An aspartate on a helix of the target, an IPExxxVDY family protein from Chitinophagia, sits in the middle of the site, where the starting antibody Fv meets it with both the first and third VH loops. Experiments play no part here: every structure and every effect on binding is a computed prediction.

Target sequence: MSGKLILDQDAINENDFEGSRILGISAPIKNYQFCILLNQYMGFEFRFNPDHEIALKRKNRTYYFSMYEGTEPTTSIQHFVYHNQFDGEYLLPELKHMDFIWWIRGEWIEDEKVNDILQTVRDIKGVQMVAELTPDQIKNKGHLIFE

Starting design: VH: EVQLVQSGAEVKKPGASVKVSCKASGYDFTKRNIYWVRQAPGQGLEWIGEIVAIDGDTNFNEKFKSRATLTVDTSTSTAYLELSSLRSEDTAVYYCARDKSFNYWGQGTLVTVSS VL: DIQMTQSPSSLSASVGDRVTITCKASQNIYNELAWFQQKPGKAPKGLIYSASTLLSGVPSRFSGSGSGTDFTLTISSLQPEDFATYYCQQPYSSDRTFGQGTKVEIK

This is the structural model for those sequences.
Amino acid sequence: MSGKLILDQDAINENDFEGSRILGISAPIKNYQFCILLNQYMGFEFRFNPDHEIALKRKNRTYYFSMYEGTEPTTSIQHFVYHNQFDGEYLLPELKHMDFIWWIRGEWIEDEKVNDILQTVRDIKGVQMVAELTPDQIKNKGHLIFE
Amino acid sequence: EVQLVQSGAEVKKPGASVKVSCKASGYDFTKRNIYWVRQAPGQGLEWIGEIVAIDGDTNFNEKFKSRATLTVDTSTSTAYLELSSLRSEDTAVYYCARDKSFNYWGQGTLVTVSS
Amino acid sequence: DIQMTQSPSSLSASVGDRVTITCKASQNIYNELAWFQQKPGKAPKGLIYSASTLLSGVPSRFSGSGSGTDFTLTISSLQPEDFATYYCQQPYSSDRTFGQGTKVEIK
Repeated sequence: MSGKLILDQDAINENDFEGSRILGISAPIKNYQFCILLNQYMGFEFRFNPDHEIALKRKNRTYYFSMYEGTEPTTSIQHFVYHNQFDGEYLLPELKHMDFIWWIRGEWIEDEKVNDILQTVRDIKGVQMVAELTPDQIKNKGHLIFE
Repeated sequence: EVQLVQSGAEVKKPGASVKVSCKASGYDFTKRNIYWVRQAPGQGLEWIGEIVAIDGDTNFNEKFKSRATLTVDTSTSTAYLELSSLRSEDTAVYYCARDKSFNYWGQGTLVTVSS
Repeated sequence: DIQMTQSPSSLSASVGDRVTITCKASQNIYNELAWFQQKPGKAPKGLIYSASTLLSGVPSRFSGSGSGTDFTLTISSLQPEDFATYYCQQPYSSDRTFGQGTKVEIK
């Protein structure tokens, strides 16, 4: 029913994710608790943004997925952390084993910075796995776009 | 360069306690956890527990939970393992390591428990 | 508890040989597997984390593969300094468990 939107969405998704880094985290931790731990370790001041919840329609119901925004005091890099499930549905269904998705958006994101984030997150109590995800390999990455 | 330097060898009697230190350098001590592992003579590796350097929270192998104490001193970038109620089977080399994949290791501290 | 089983327990090999060591987890640990090298009287040295990522300074003749429950460490062309005991370890669960080790000896 939305074949033309699918084509346009693919082009839009590629532009929005250029230069981006995406992480997947497997951790059996509640979303608020995970963001508290991220703030403790990282200092990005992640906060829940109720105006930017992600809405996805499935059949005759709308599912809402929480998103947390973090900032850096000295860069223009944006940080968005999503809880990947709500009430039995997934924001990114191809990544059901990931509890959280972290979109790092910016023009220049150094590999050393991403590696430092990965190693720090790996040490967070309750984190089982963290991996960098290639945006081109995420079929539904358009679900991460909230504006 | 990441370095973990441990305190020297110890000889203890059964029932005593031992405290092993691990001084870290070459990185921001509060950004990474310290893990403790031991190796009995001729045996494999055994995880003891770990400590979060920034707040002192811990996680233990259940086998050691009642006898092991982990602490940190962030002002000296030093982690400590204290093991109490020592038995002869606690004779081992005790290692500290950084990262949950144990990417960097201390040189080891031999603890000998004998009558 | 996640049990880690290495095979073989020991092997004899010559310089230049291709050496393969396996590690099996008792449950799915995805890619969360590390490999270490330990020479007699020395501390372990990290080789690989996340199944296949080489640590800085590790020679390219070392490689890791696998996911899920079955993992492999390969040394493509064995060198004199590679005679050691090798361990796998899983950091996936809150209990950090090790394989029993594989001793690689000179034939």

Numbering runs sequentially along each chain and follows no antibody scheme. Binder residues are marked VH or VL, and all others belong to the target. The central aspartate, Asp123, shares its helical surface with Asp116, Gln119, Thr120 and Arg122. The site also includes Gln40 and Tyr41 on another helix, Lys125 in a loop, and a strand running from Gln128 to Ala131. Each variant is compared with the baseline, the best design up to that point.

The first variant changes VH arginine 32 to proline in CDR-H1. The arginine forms a salt bridge with Asp116 and lies against Gln119. The predicted effect is strongly negative. The model cannot place the variant reliably, so its contacts are unknown. Proline has neither the charge nor the reach of arginine and also constrains the backbone, any of which could explain the drop.

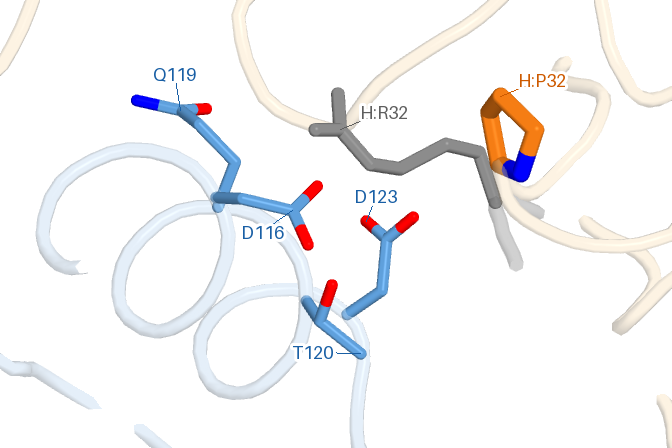
VH arginine 32 to proline, with the old side chain in gray, the new one in orange, and target Asp116, Gln119, Thr120 and Asp123 in blue. Each close-up shows one of several predicted models, with close polar atoms joined by dashes; the text follows the consensus of the predictions, so the two can differ.

The next variant combines VH arginine 32 to proline with VH tyrosine 35 to asparagine and VH threonine 58 to proline. In the baseline, VH Tyr35 in CDR-H1 hydrogen-bonds to Asp123, and the backbone of VH Thr58 in CDR-H2 bonds to Lys125. The combination ranks far lower and yields no dependable complex. Because VH Pro32 alone causes a large drop, the result says little about the other two mutations.

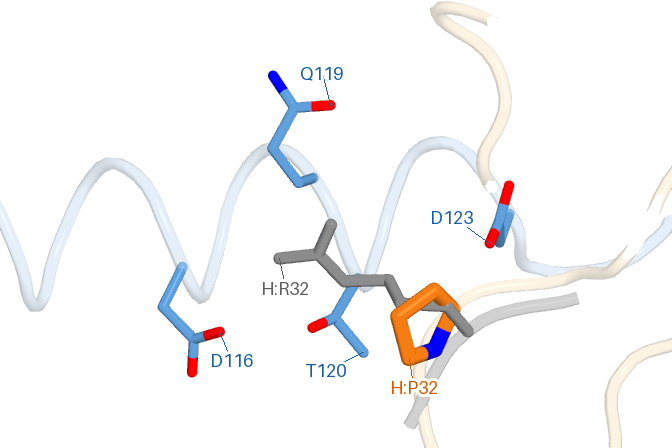
VH arginine 32 to proline, with target Asp116, Gln119, Thr120 and Asp123.

VH asparagine 33 to isoleucine alters a CDR-H1 residue that rests on Asp123, with hydrogen bonds involving both its own backbone and that of the aspartate. By the model, this variant is much less likely to bind. Its placement is uncertain, but a branched, nonpolar side chain cannot replace the hydrogen bonding of an amide and probably fits poorly beside a carboxylate.

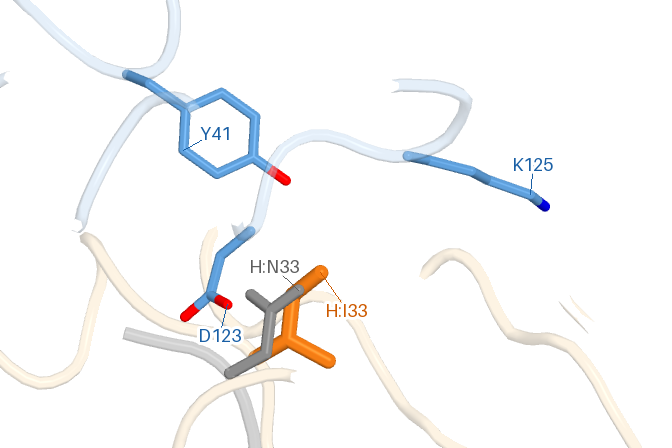
VH asparagine 33 to isoleucine, near target Tyr41, Asp123 and Lys125.

Another variant changes VH lysine 31 to glutamine, VH valine 52 to arginine and VH aspartate 57 to proline. The lysine, in CDR-H1, pairs with Asp116. In CDR-H2, the valine grazes Tyr41 and the aspartate pairs with Lys125. The variant scores far below the baseline, with no trustworthy binding arrangement. Lost salt bridges, added bulk near Tyr41 and a constrained loop are all plausible causes that cannot be separated here.

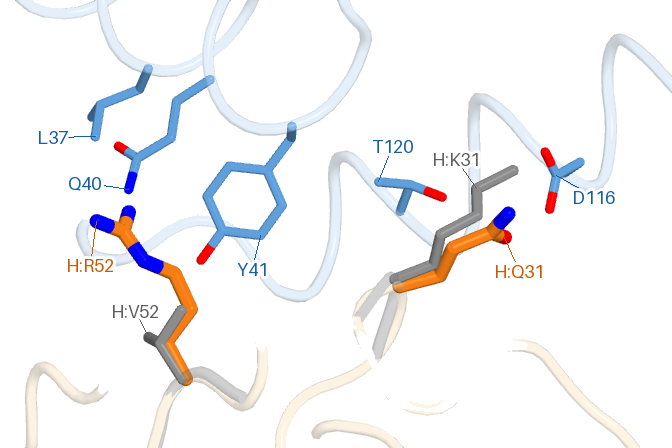
VH lysine 31 to glutamine and VH valine 52 to arginine, with target Leu37, Gln40, Tyr41, Asp116 and Thr120.

VH asparagine 33 to valine is tested together with VH asparagine 59 to glycine and VL glutamate 32 to asparagine. VH Asn33 engages Asp123, VH Asn59 in CDR-H2 just reaches Lys125, and VL Glu32 in CDR-L1 forms a salt bridge with Arg122 while leaning on Met129. The set is predicted to be very harmful, and no contacts can be assigned with confidence. Valine resembles the isoleucine already tried at VH position 33, which makes it a suspect, though the other mutations may contribute.

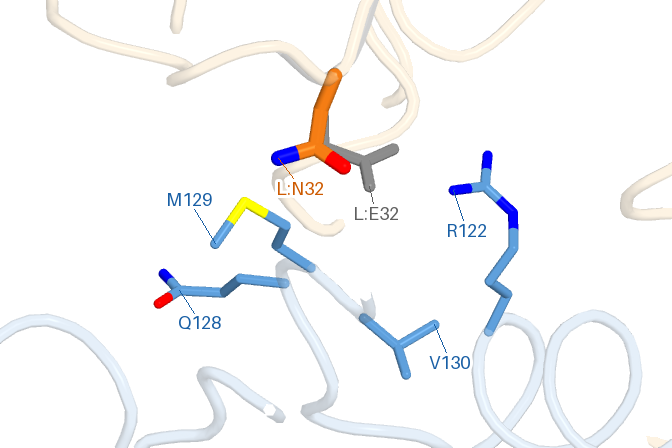
VL glutamate 32 to asparagine, with target Arg122, Gln128, Met129 and Val130.

VH valine 52 to alanine shortens the CDR-H2 side chain that grazes Tyr41. This variant ranks higher and becomes the baseline. The alanine also makes only slight contact with Tyr41, but nearby VH Ile54 now packs against that tyrosine. The benefit therefore seems indirect, with a smaller residue allowing the loop to settle against the target helix.

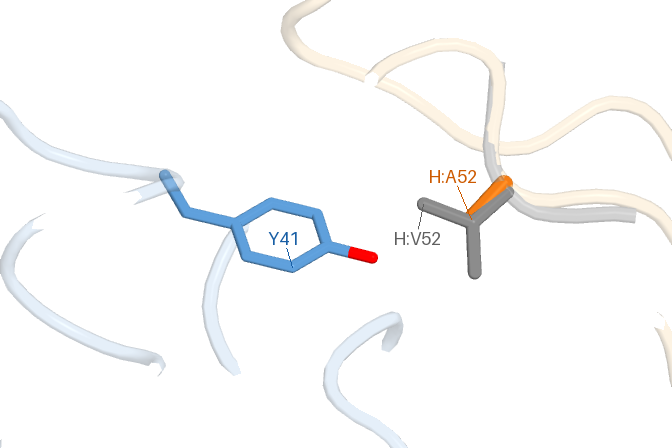
VH valine 52 to alanine, beside target Tyr41.

With VH Ala52 carried forward, the next mutation is VH lysine 31 to arginine. In this baseline the lysine only brushes Tyr41, Thr120 and Asp123. The predicted effect is neutral, and lysine is retained. Arginine gains a hydrogen bond to the Tyr41 backbone, and the contacts do not explain why this brings no advantage.

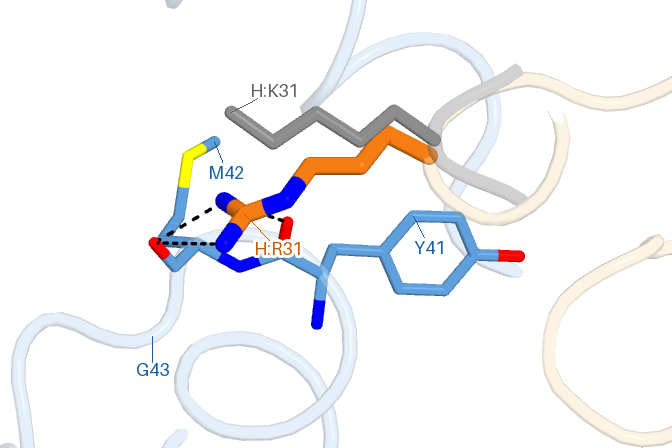
VH lysine 31 to arginine, with target Tyr41, Met42 and Gly43.

VH arginine 32 to tyrosine replaces a side chain that now hydrogen-bonds to Thr120 as well as pairing with Asp116 and lying along Gln119. The variant ranks far lower, and the model finds no convincing placement for it. Tyrosine is large and lacks the backbone restriction of proline, yet it too is strongly disfavored. The simplest inference is that this position needs a long, positively charged side chain to meet Asp116.

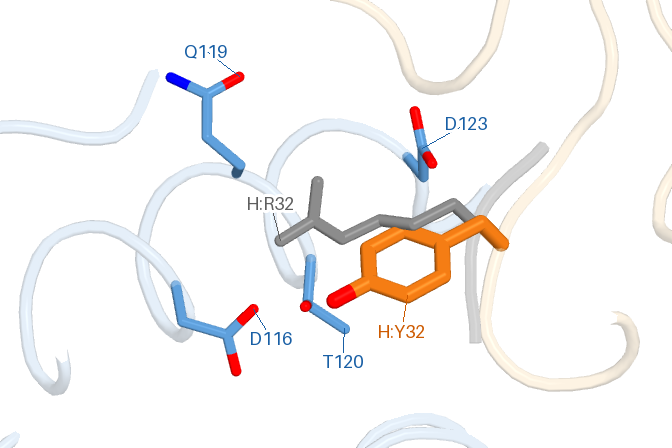
VH arginine 32 to tyrosine, with target Asp116, Gln119, Thr120 and Asp123.

A further variant joins VH isoleucine 54 to valine, VH aspartate 55 to asparagine and VL serine 94 to aspartate. In CDR-H2, the isoleucine rests against Gln40 and Tyr41, and the aspartate hydrogen-bonds to Gln40. The serine, in CDR-L3, has no lasting target contact. Together the mutations are predicted to be helpful, and all three enter the baseline. VH Val54 and VH Asn55 keep the contacts of their predecessors, and VL Asp94 gains none. The salt bridge from VH Asp57 to Lys125 disappears, as does a bond from VH Lys100 to the Arg122 backbone. These contacts do not account for the gain, and no single mutation can be credited.

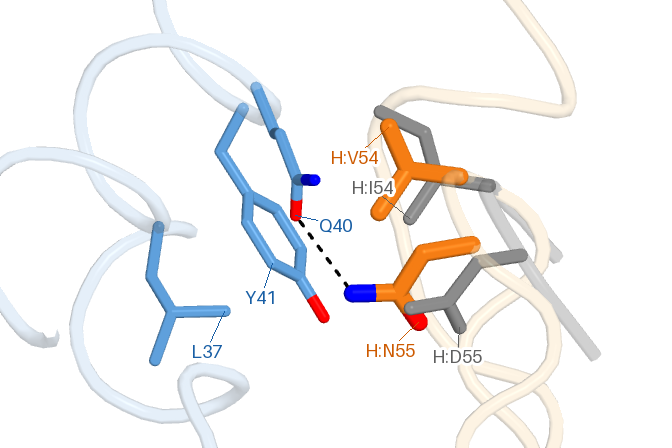
VH isoleucine 54 to valine and VH aspartate 55 to asparagine, with target Leu37, Gln40 and Tyr41.

VL glutamate 32 to proline acts on a residue that pairs with Arg122, contacts Met129 and bonds to the Val130 backbone. The variant scores about level with the baseline and is not adopted. Proline keeps only the Met129 packing, and VH Asn103 loses a hydrogen bond to Gln119. The salt bridge thus appears dispensable, unless proline compensates in some way the contacts do not reveal.

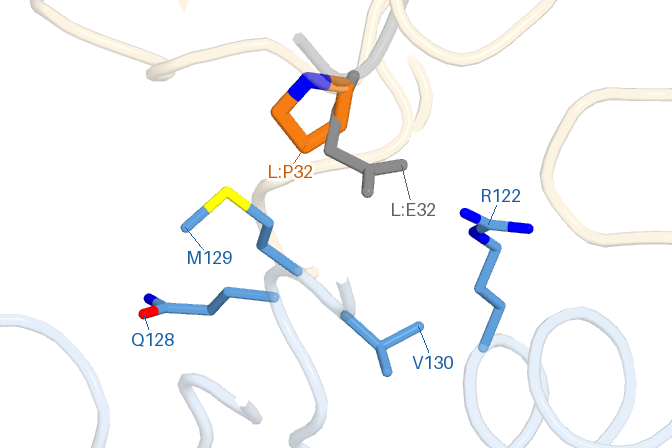
VL glutamate 32 to proline, with target Arg122, Gln128, Met129 and Val130.

In CDR-H3, VH aspartate 99 to asparagine neutralizes a side chain lying close to the similarly charged Asp123. By the model, binding is about as likely as before, so the aspartate stays. The asparagine bonds to Gln119, and VL Tyr92 gains a bond to Gln128. However, hydrogen bonds are lost from VH Lys31 to Tyr41, from VH Lys100 to Asp123 and from VH Asn103 to Gln119. These losses may offset the relief of charge repulsion.

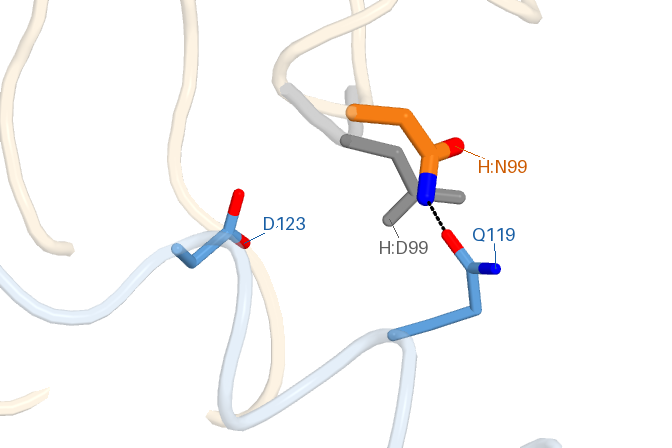
VH aspartate 99 to asparagine, with target Gln119 and Asp123.

The next variant carries VH arginine 32 to tyrosine, VH serine 101 to asparagine and VL tyrosine 92 to glycine. The arginine engages Asp116, Gln119 and Thr120, the CDR-H3 serine lightly touches Gln119 and Arg122, and the CDR-L3 tyrosine covers Gln128 and Met129. The predicted effect is large and negative. The antibody shifts on the target, leaving VH Tyr32 without a steady contact and VL Gly92 with only glancing ones. VH Asn101 bonds to Asn115 and lies against Gln119, VH Asn33 loses a bond to Tyr41, and VH Glu50 brings its negative charge near Asp123. VH Tyr32 is already very harmful alone and could explain the drop, although losing the aromatic ring at the strand may add to it.

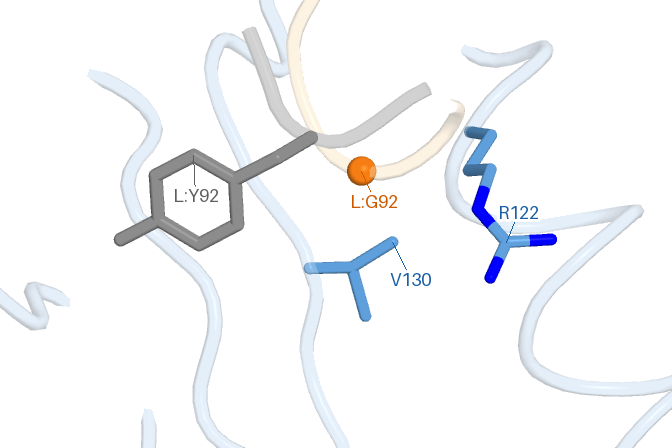
VL tyrosine 92 to glycine, with target Arg122 and Val130.

VH serine 101 to threonine adds a methyl group to the residue that sits loosely against Gln119 and Arg122. The variant scores above the baseline and replaces it. Threonine hydrogen-bonds to Gln119 and packs against Arg122. Elsewhere, VH Arg32 gains a bond to the Asp116 backbone, while the bonds from VH Lys31 to Tyr41 and from VH Asn103 to Gln119 are lost. Threonine probably suits this spot because it offers a hydroxyl to the glutamine and nonpolar surface to the long arginine side chain.

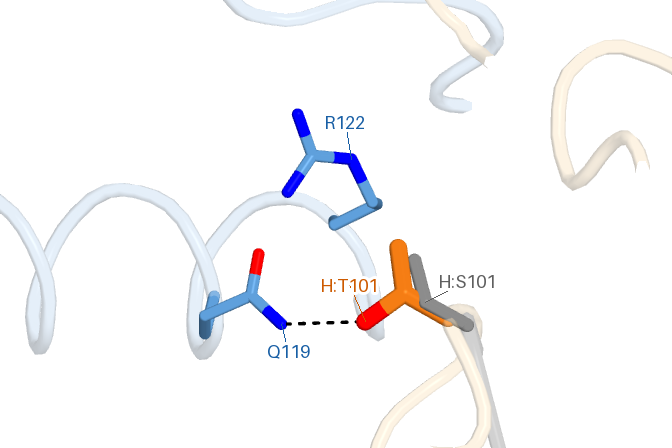
VH serine 101 to threonine, with target Gln119 and Arg122.

On that baseline, VL asparagine 31 to histidine changes a CDR-L1 residue that skims Met129, Val130 and Ala131. The mutation is predicted to be harmless but offers no gain, and it is not kept. The histidine lies against Met129, which may add little because VL Tyr30, VL Glu32 and VL Tyr92 already contact that residue.

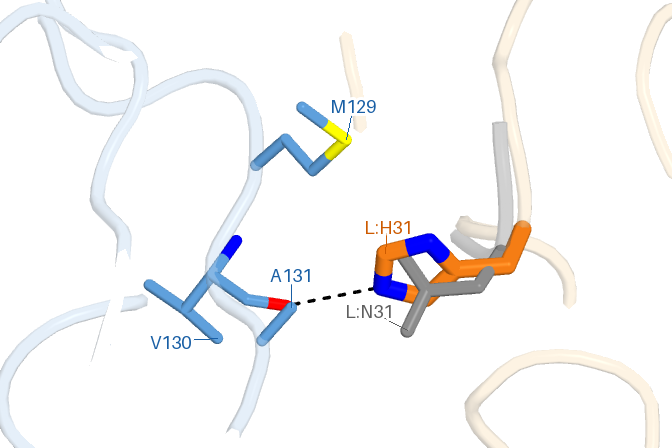
VL asparagine 31 to histidine, with target Met129, Val130 and Ala131.

The best design overall carries VH Ala52, VH Val54, VH Asn55, VH Thr101 and VL Asp94. It ranks far higher than the starting design, and its interface is predicted with confidence.

Final design: VH: EVQLVQSGAEVKKPGASVKVSCKASGYDFTKRNIYWVRQAPGQGLEWIGEIAAVNGDTNFNEKFKSRATLTVDTSTSTAYLELSSLRSEDTAVYYCARDKTFNYWGQGTLVTVSS VL: DIQMTQSPSSLSASVGDRVTITCKASQNIYNELAWFQQKPGKAPKGLIYSASTLLSGVPSRFSGSGSGTDFTLTISSLQPEDFATYYCQQPYSDDRTFGQGTKVEIK

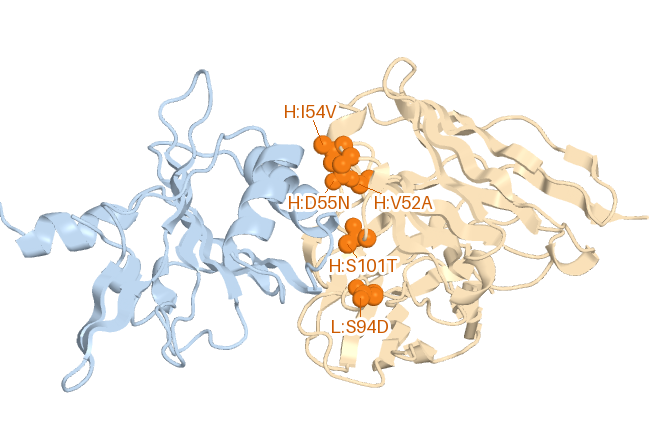
The whole final complex, with the target in pale blue, the binder in pale orange, and side chains that differ from the start as orange spheres.

The predictions favor a binder that meets the helix from Asp116 to Asp123 with well-matched polar groups. VH Arg32 supplies reach and positive charge for Asp116, VH Asn33 supplies a compact amide at Asp123, and VH Thr101 combines hydrogen bonding and packing at Gln119 and Arg122. VH Tyr35 and VH Lys100 also bond to Asp123, and the aromatic rings of VL Tyr30 and VL Tyr92 cover the strand around Met129, although none of these is tested alone. Near Gln40 and Tyr41, the model prefers a small residue at VH position 52, while VH Val54, VH Asn55 and VL Asp94 are supported only as a group.

The clearest changes to avoid are proline or tyrosine at VH position 32 and a branched, nonpolar residue at VH position 33. VH positions 31 and 99 and VL positions 31 and 32 tolerate the single mutations tried without improving. An added contact or a salt bridge therefore does not by itself imply stronger predicted binding. Against this target, the predictions favor preserving VH Arg32 and VH Asn33 and making small adjustments to side-chain size in CDR-H2 and CDR-H3.